# Side-chain changes in a nanobody against a bacterial DUF3791 domain-containing protein

The surface covered by the binder was a mostly helical face of a bacterial DUF3791 domain-containing protein, where aromatic and aliphatic side chains lay among acidic and amide groups. The binder was a nanobody of 117 residues, numbered here sequentially, as is the target. All structures and binding outcomes described below were computed, and none was measured.

Target sequence: MDKKLIRYTVACVNEFAANKSLTEKQAFYYLCNHGAMDFLVEFYDVEHTLSFEDAINDLTLVSQQNGGKIQ

Starting nanobody: EVQLVESGGGLVQPGGSLRLSCVGSGRGFSDAIVGWYRQAPGQEPEFLARISFLGRSSYADSVKGRFTISRDLAKSTVYLQMDYLKPEDTAVYYCNALLRGGGGEAWGQGTQVTVSS

This is the structural model for those sequences.
Amino acid sequence: MDKKLIRYTVACVNEFAANKSLTEKQAFYYLCNHGAMDFLVEFYDVEHTLSFEDAINDLTLVSQQNGGKIQ
Amino acid sequence: EVQLVESGGGLVQPGGSLRLSCVGSGRGFSDAIVGWYRQAPGQEPEFLARISFLGRSSYADSVKGRFTISRDLAKSTVYLQMDYLKPEDTAVYYCNALLRGGGGEAWGQGTQVTVSS
Repeated sequence: MDKKLIRYTVACVNEFAANKSLTEKQAFYYLCNHGAMDFLVEFYDVEHTLSFEDAINDLTLVSQQNGGKIQ
Repeated sequence: EVQLVESGGGLVQPGGSLRLSCVGSGRGFSDAIVGWYRQAPGQEPEFLARISFLGRSSYADSVKGRFTISRDLAKSTVYLQMDYLKPEDTAVYYCNALLRGGGGEAWGQGTQVTVSS
């Protein structure tokens, strides 16, 4: 089990929730439903080197590309 | 500003192959995460494949084993090799770049792929 990946993923969900004024549960379901969690896990090697602001922008854009409506 | 231009689309018979190219220009393409999407008329866009500048790739389940994404950083080009094409693959294919440093995203204009007998 990769503890760094898990910790980073949780941090991104929490930061996304704060940024979008969602609960953490809402953010998690939204990101999962729009392919952004898969993106975050698969591209961890790039995403964890970014600021949270940039990572949240990526999650927002990937979600929108897959039908998400949150801006 | 990053600009993307797709090419390589066309008419092909079922079972055939095509290779799409996405040529990127401008600052930021070399460290972008680049992906391919497709959209048929009246349908939602569908994610197909994505590749980072580090060479990691991922695929939608619907195309695993038939499509291959690759990248030539020296030529500023990302490719989508499409094998065993089916009529259901008929769509406009778009490349997309997720840009670093708050640059947002860029999209190409699309290239038509038509698979019919």

In the starting model, the nanobody's I33 in CDR1 and much of CDR2 gathered around target residues F39, E42, F43, D45 and V46. CDR3 reached E47, L50, D58 and L61, and joined framework residues Y37 and W107 around the target's Q65. Each trial made one change to the best design so far, which was replaced only when the variant was predicted to bind better.

## Trial 1: N96D

In the computational screen, N96D was predicted to weaken binding. N96, in CDR3, had formed a hydrogen bond with the target's Q65, whereas the variant could not be placed reliably on the target. Aspartate has nearly the same shape as asparagine but cannot donate a side-chain hydrogen bond, and its charge may have been unwelcome against an acidic protein.

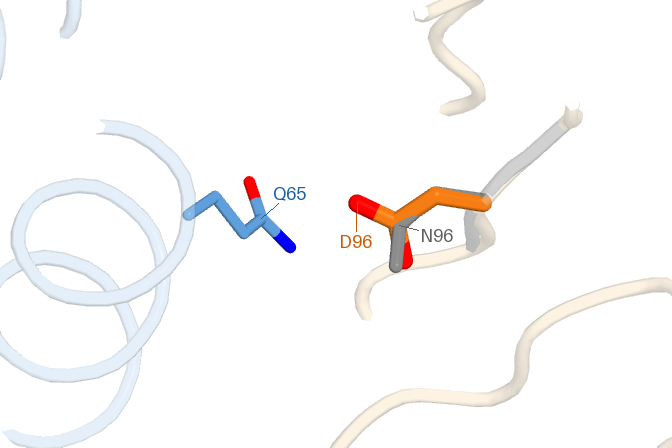
N96D laid onto the earlier design's pose near target Q65, with the old side chain in gray, the new one in orange and the target in blue. The close-ups each come from a single predicted structure, whose polar contacts are dashed; some don't hold up in repeat predictions, and the text doesn't count them.

## Trial 2: R100N

The R100N variant was compared with the best design so far, and its predicted binding was worse. R100 in CDR3 had formed salt bridges with target E47 and D58 while lying against L50. No dependable pose emerged with asparagine, which may have been too small to cover L50 while also reaching an acidic partner.

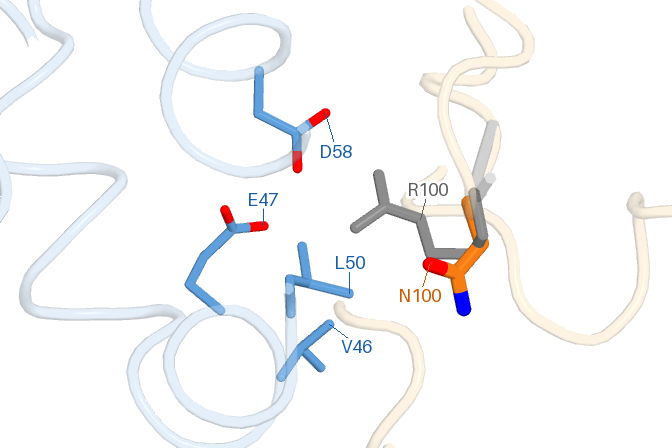
R100N laid onto the earlier design's pose, with target V46, E47, L50 and D58.

## Trial 3: R56P

With R56P, the binder's modelled hold on the target was about the same. R56 in CDR2 had made a salt bridge with target D45 and a hydrogen bond to the backbone of E42. Proline only grazed E42 and F43, but the binder's R50 gained a hydrogen bond to Q65, which may have offset the loss. The change was not kept.

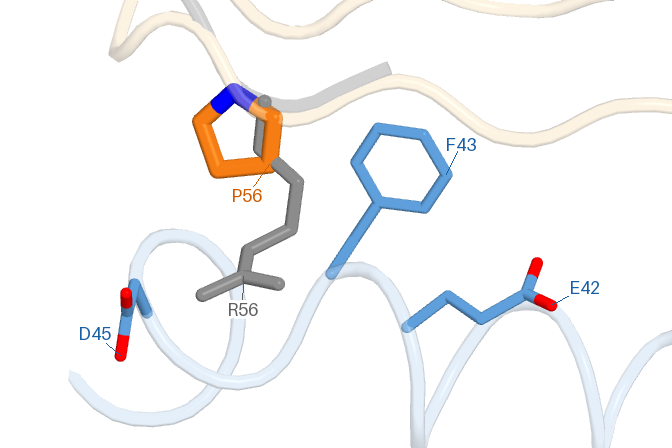
R56P with target E42, F43 and D45.

## Trial 4: S52G

S52G was expected to leave binding much as it was. S52 in CDR2 had rested against target F43, and glycine kept only a faint contact there, while the binder's R56 came to lie against E42. The serine side chain thus seemed to contribute little, although it stayed in the design.

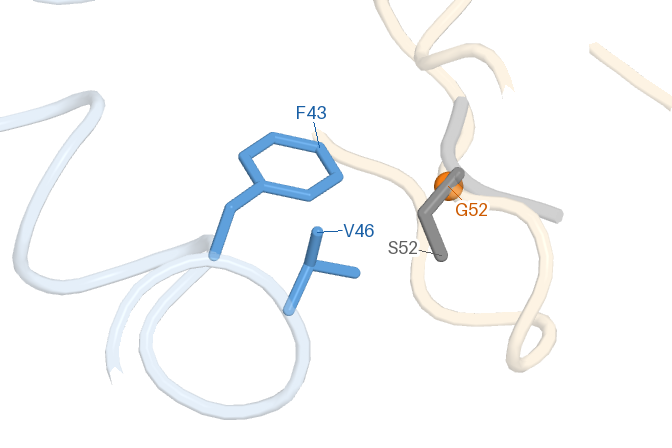
S52G with target F43 and V46.

## Trial 5: G102S

Against the best design so far, G102S was roughly equivalent in predicted binding. G102 in CDR3 had only brushed target D54, and serine brushed D54 and N57 without forming a hydrogen bond. The binder's I33 lost its packing against V46. This peripheral position appeared to tolerate a small side chain without profiting from it, and glycine was retained.

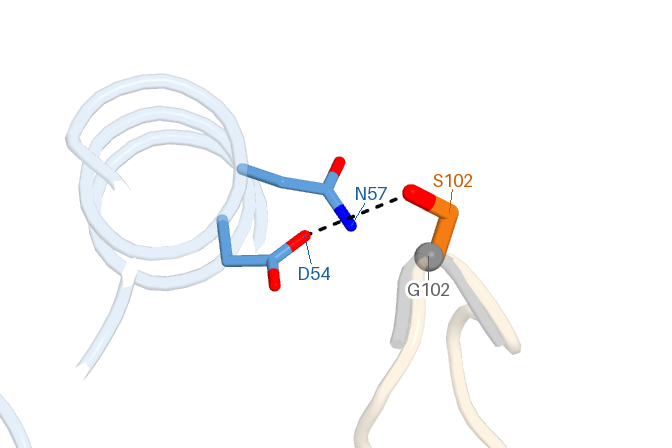
G102S with target D54 and N57.

## Trial 6: L98Y

The screen predicted weaker binding for L98Y. L98 in CDR3 had sat against target F39 and L61, a hydrophobic setting well suited to leucine. The tyrosine variant had no trustworthy pose, perhaps because a longer, rigid side chain with a polar tip could not fit the same space.

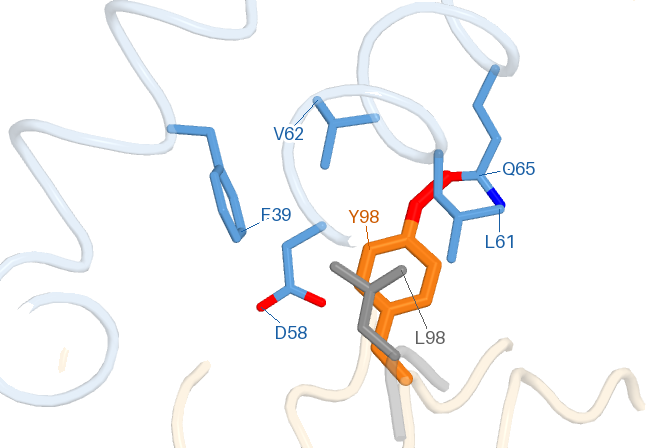
L98Y with target F39, D58, L61, V62 and Q65.

## Trial 7: R100H

When the R100H variant was assessed, its predicted binding was better, and it became the best design so far. Histidine gave up arginine's salt bridges with target E47 and D58, but stayed against L50 and formed a hydrogen bond with D58. The backbone of neighbouring G101 also gained a hydrogen bond to target D54. A compact ring, offering more packing surface than asparagine, may have let the loop settle more favorably.

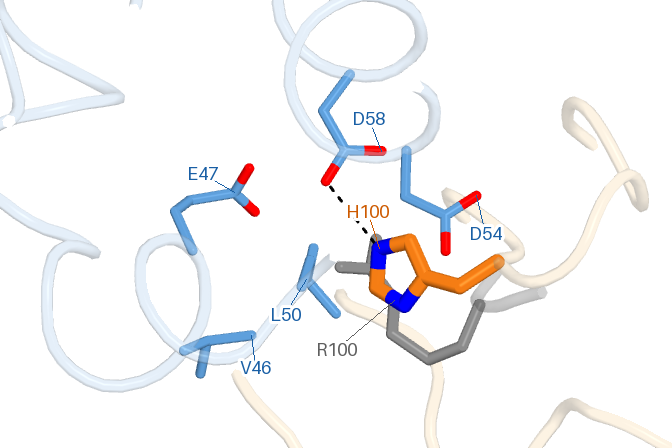
R100H with target V46, E47, L50, D54 and D58.

## Trial 8: R56T

With R56T, the modelled hold on the target tightened, and the change was carried forward alongside H100. In the preceding design, R56 had lain against target F43 and formed a salt bridge with D45. Threonine kept the F43 contact and met D45 with a hydrogen bond. Serving the same partners with a short, less flexible side chain plausibly cost less conformational freedom.

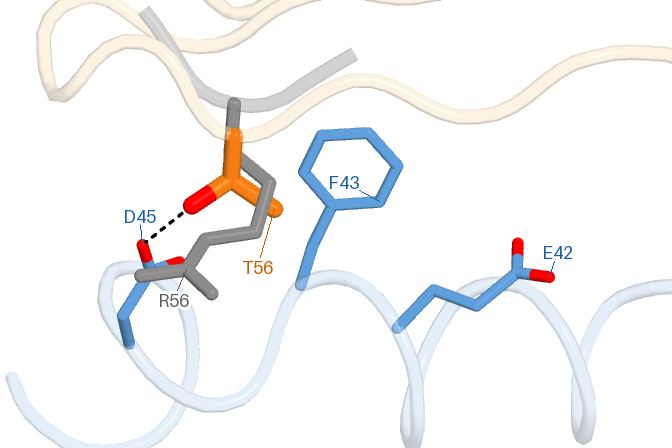
R56T with target E42, F43 and D45.

## Trial 9: G101D

G101D was expected to weaken binding greatly. G101 in CDR3 had bonded through its backbone to target D54, and the variant yielded no reliable pose. Aspartate would have brought a negative charge close to that carboxylate, and may also have disfavored a loop shape available to glycine.

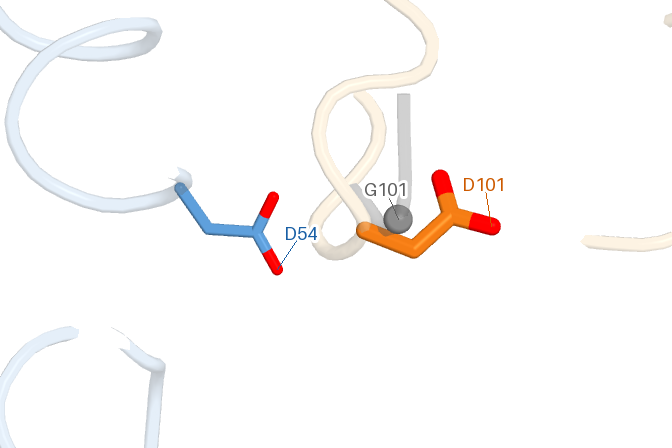
G101D laid onto the earlier design's pose, with target D54.

## Trial 10: T56I

Relative to the best design so far, T56I was far weaker in predicted binding. T56 had combined packing on target F43 with a hydrogen bond to D45, and the isoleucine variant could not be positioned with confidence. Isoleucine branches like threonine but is larger and lacks the hydroxyl, so either crowding or the lost bond could have been responsible.

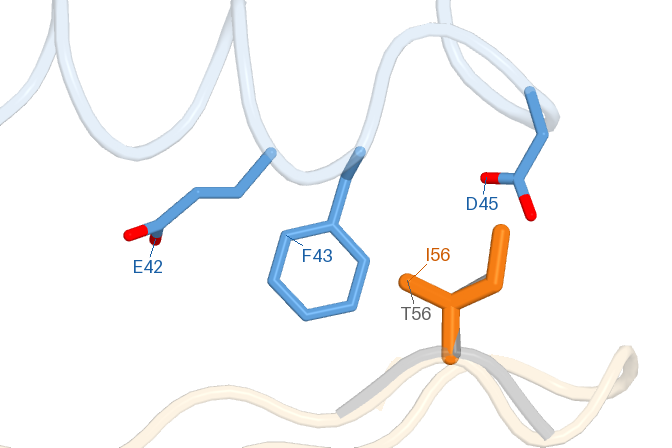
T56I laid onto the earlier design's pose, with target E42, F43 and D45.

## Trial 11: E105W

In the screen, E105W was predicted to weaken binding sharply. E105 in CDR3 had lain against target L61 and formed a hydrogen bond with Q65. Tryptophan packed against L61, V62 and Q65 and bonded to the backbone of L61. Elsewhere, however, the binder lost the packing of I33 on V46 and the hydrogen bonds from N96 to Q65 and from G101 to D54. The large ring apparently gained local contact by shifting the rest of the interface.

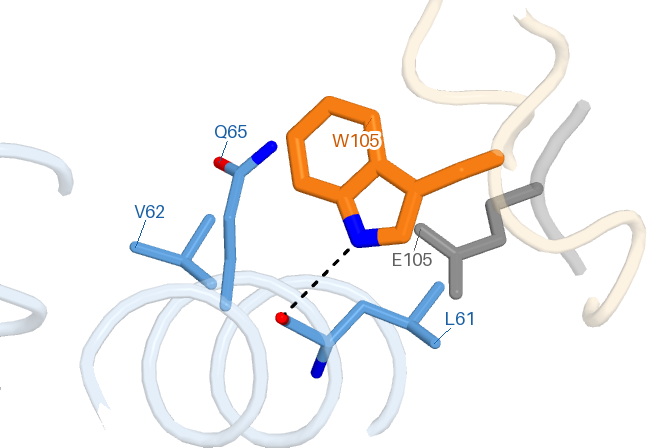
E105W with target L61, V62 and Q65.

## Trial 12: S58Y

The S58Y variant was judged far worse in predicted binding than the best design so far. The binder's S58, in CDR2, had formed a hydrogen bond with target E42 while resting against F43. No credible pose was found with tyrosine, whose hydroxyl lies much farther from the backbone and whose ring probably lacked room.

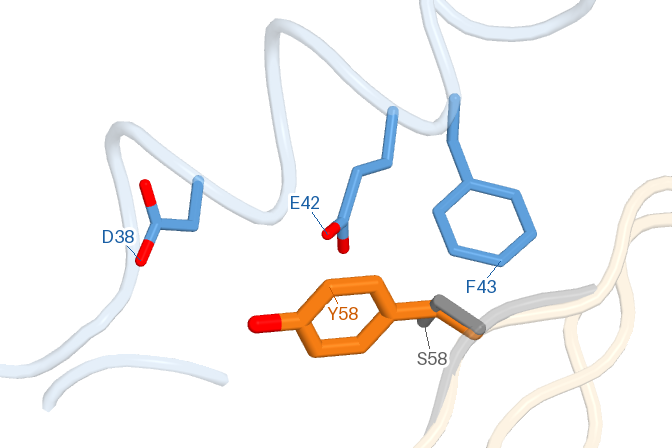
S58Y laid onto the earlier design's pose, with target D38, E42 and F43.

## Trial 13: I51F

With I51F, the modelled hold loosened considerably, and the variant's placement was uncertain. I51 in CDR2 had made only marginal contact with target F43, so the contacts did not explain the result. This position usually faces the nanobody core, where phenylalanine might have distorted the loop.

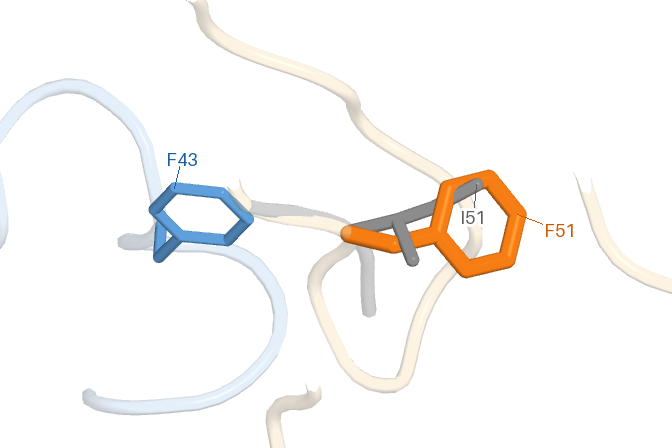
I51F laid onto the earlier design's pose, with target F43.

## Trial 14: L54F

L54F was expected to weaken binding severely. L54 in CDR2 had packed against target D45 and V46, while the phenylalanine variant lacked a convincing pose. A broad, rigid ring may have fitted poorly here, and it offered no polar group to the acidic D45.

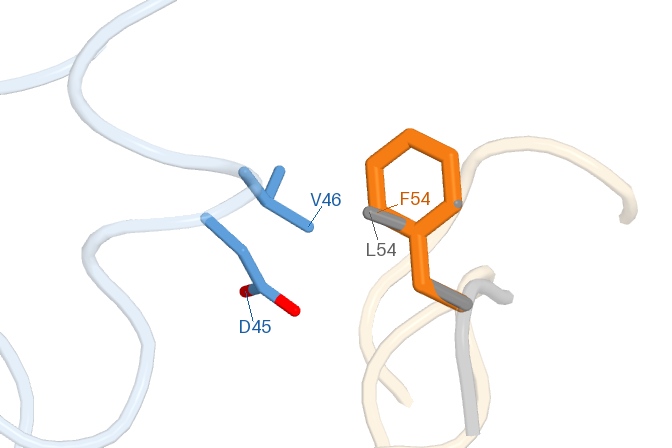
L54F laid onto the earlier design's pose, with target D45 and V46.

## Trial 15: T56P

Compared with the best design so far, T56P gave much weaker predicted binding and no dependable pose. Proline removed the hydroxyl that had bonded to target D45 and constrained the backbone beside F43. It had been tolerated in trial 3, but there it replaced the less favored arginine in a design without H100. The effect of a residue evidently depended on what it replaced, and perhaps on the rest of the binder.

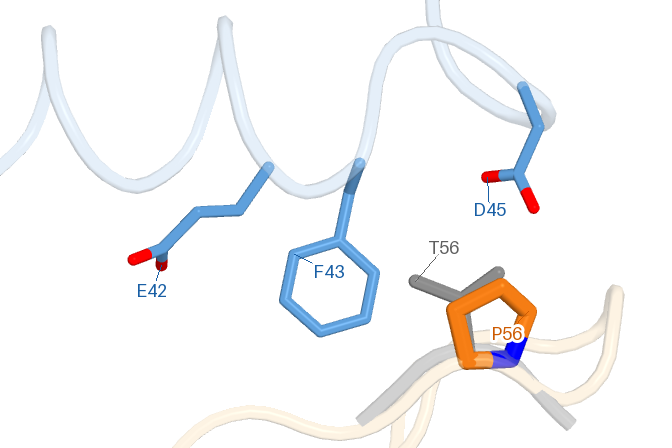
T56P laid onto the earlier design's pose, with target E42, F43 and D45.

## Trial 16: L54K

The screen predicted stronger binding for L54K, which joined T56 and H100 in the best design so far. Lysine gave up leucine's packing on target V46, but still lay against D45 and added a hydrogen bond to its backbone. A flexible, positively charged side chain plausibly suited this acidic region better than leucine or phenylalanine, although no salt bridge appeared.

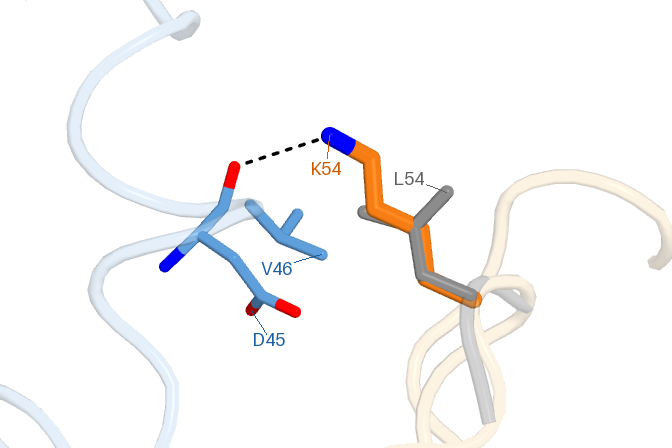
L54K with target D45 and V46.

## Trial 17: H100R

The H100R variant, which restored the original residue, was judged worse in predicted binding. H100 had packed against target L50 and D54 and bonded to D58. Arginine kept the L50 contact and recovered its salt bridges with E47 and D58, but no longer packed on D54, and the binder's L98 lost its packing on D58. As in trial 7, close fit seemed to matter more here than charge pairing.

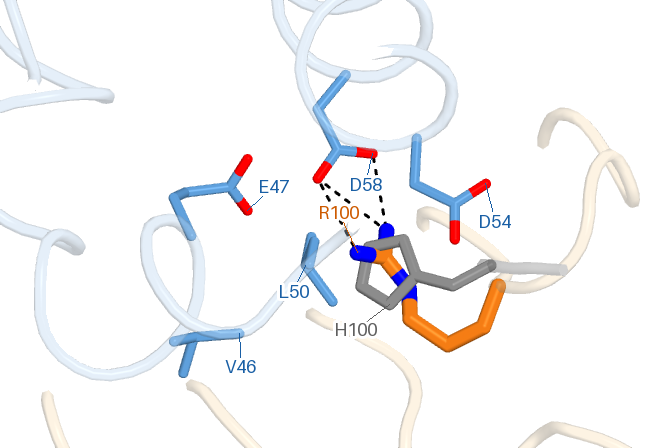
H100R with target V46, E47, L50, D54 and D58.

## Trial 18: H100W

With H100W, the modelled hold loosened markedly. Histidine had fitted against target L50, D54 and D58, whereas the tryptophan variant could not be placed reliably. Tryptophan also carries a ring hydrogen-bond donor, but its fused rings were probably too broad for the site.

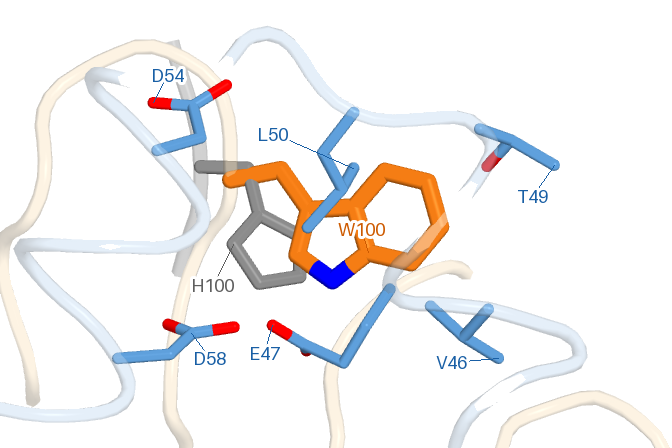
H100W laid onto the earlier design's pose, with target V46, E47, T49, L50, D54 and D58.

## Trial 19: L99P

L99P was expected to weaken binding greatly. L99 in CDR3 had only skimmed target D58, and proline likewise skimmed N57 and D58. Elsewhere, the binder's G101 lost its backbone hydrogen bond to D54, and W107 its packing on Q65. Proline restricts the backbone and removes its amide hydrogen, so it probably acted by reshaping the loop.

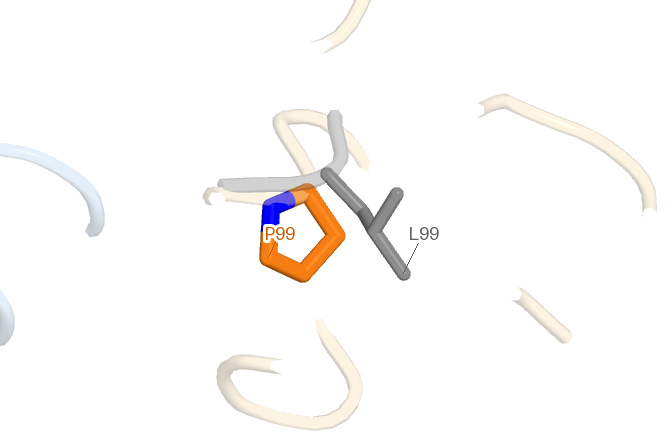
A close-up of L99P, with no target residue near enough to be drawn.

## The final design: L54K+T56 and H100 from R56T+R100H

The best design overall came from trial 16 and carried L54K+R56T+R100H. It was predicted to bind far better than the starting nanobody, and its interface was modelled with confidence.

Final nanobody: EVQLVESGGGLVQPGGSLRLSCVGSGRGFSDAIVGWYRQAPGQEPEFLARISFKGTSSYADSVKGRFTISRDLAKSTVYLQMDYLKPEDTAVYYCNALLHGGGGEAWGQGTQVTVSS

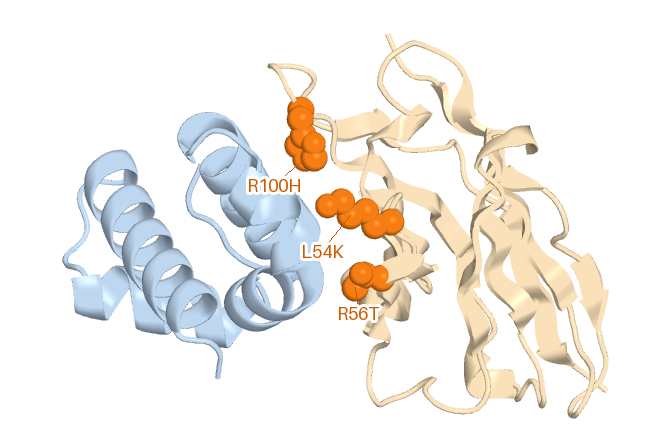
The final complex, with the target in pale blue, the binder in pale orange and the side chains that differ from the start as orange spheres.

## What the target wants from a binder

The predictions favored hydrophobic cover for target F39, F43, V46 and L61. The binder's I33, R50, S52, F53 and L98 supplied much of it, and leucine was preferred to tyrosine at 98. Target Q65 was met by Y37, E105 and W107. Asparagine was preferred to aspartate at binder position 96, although its bond to Q65 was not seen in the final model. I33, Y37, R50, F53 and W107 were never varied, so their importance rests on contacts alone.

Around the target's acidic residues, the models favored hydrogen-bond donors of suitable reach. These were a flexible lysine at binder position 54 and a short threonine at 56 for D45, serine at 58 for E42, and histidine at 100 for D58 and the adjacent L50. Glycine at 101 let the backbone meet D54. Salt bridges were no guarantee of better predicted binding, since the arginines at 56 and 100 both gave way to smaller residues.

The predictions argued against larger aromatic side chains at binder positions 51, 54, 58, 98, 100 and 105, and against aspartate at 96 or 101. They also disfavored asparagine at 100, proline at 99, and isoleucine or proline in place of T56. Positions 52 and 102 tolerated exchange between glycine and serine in the starting design, with no predicted gain.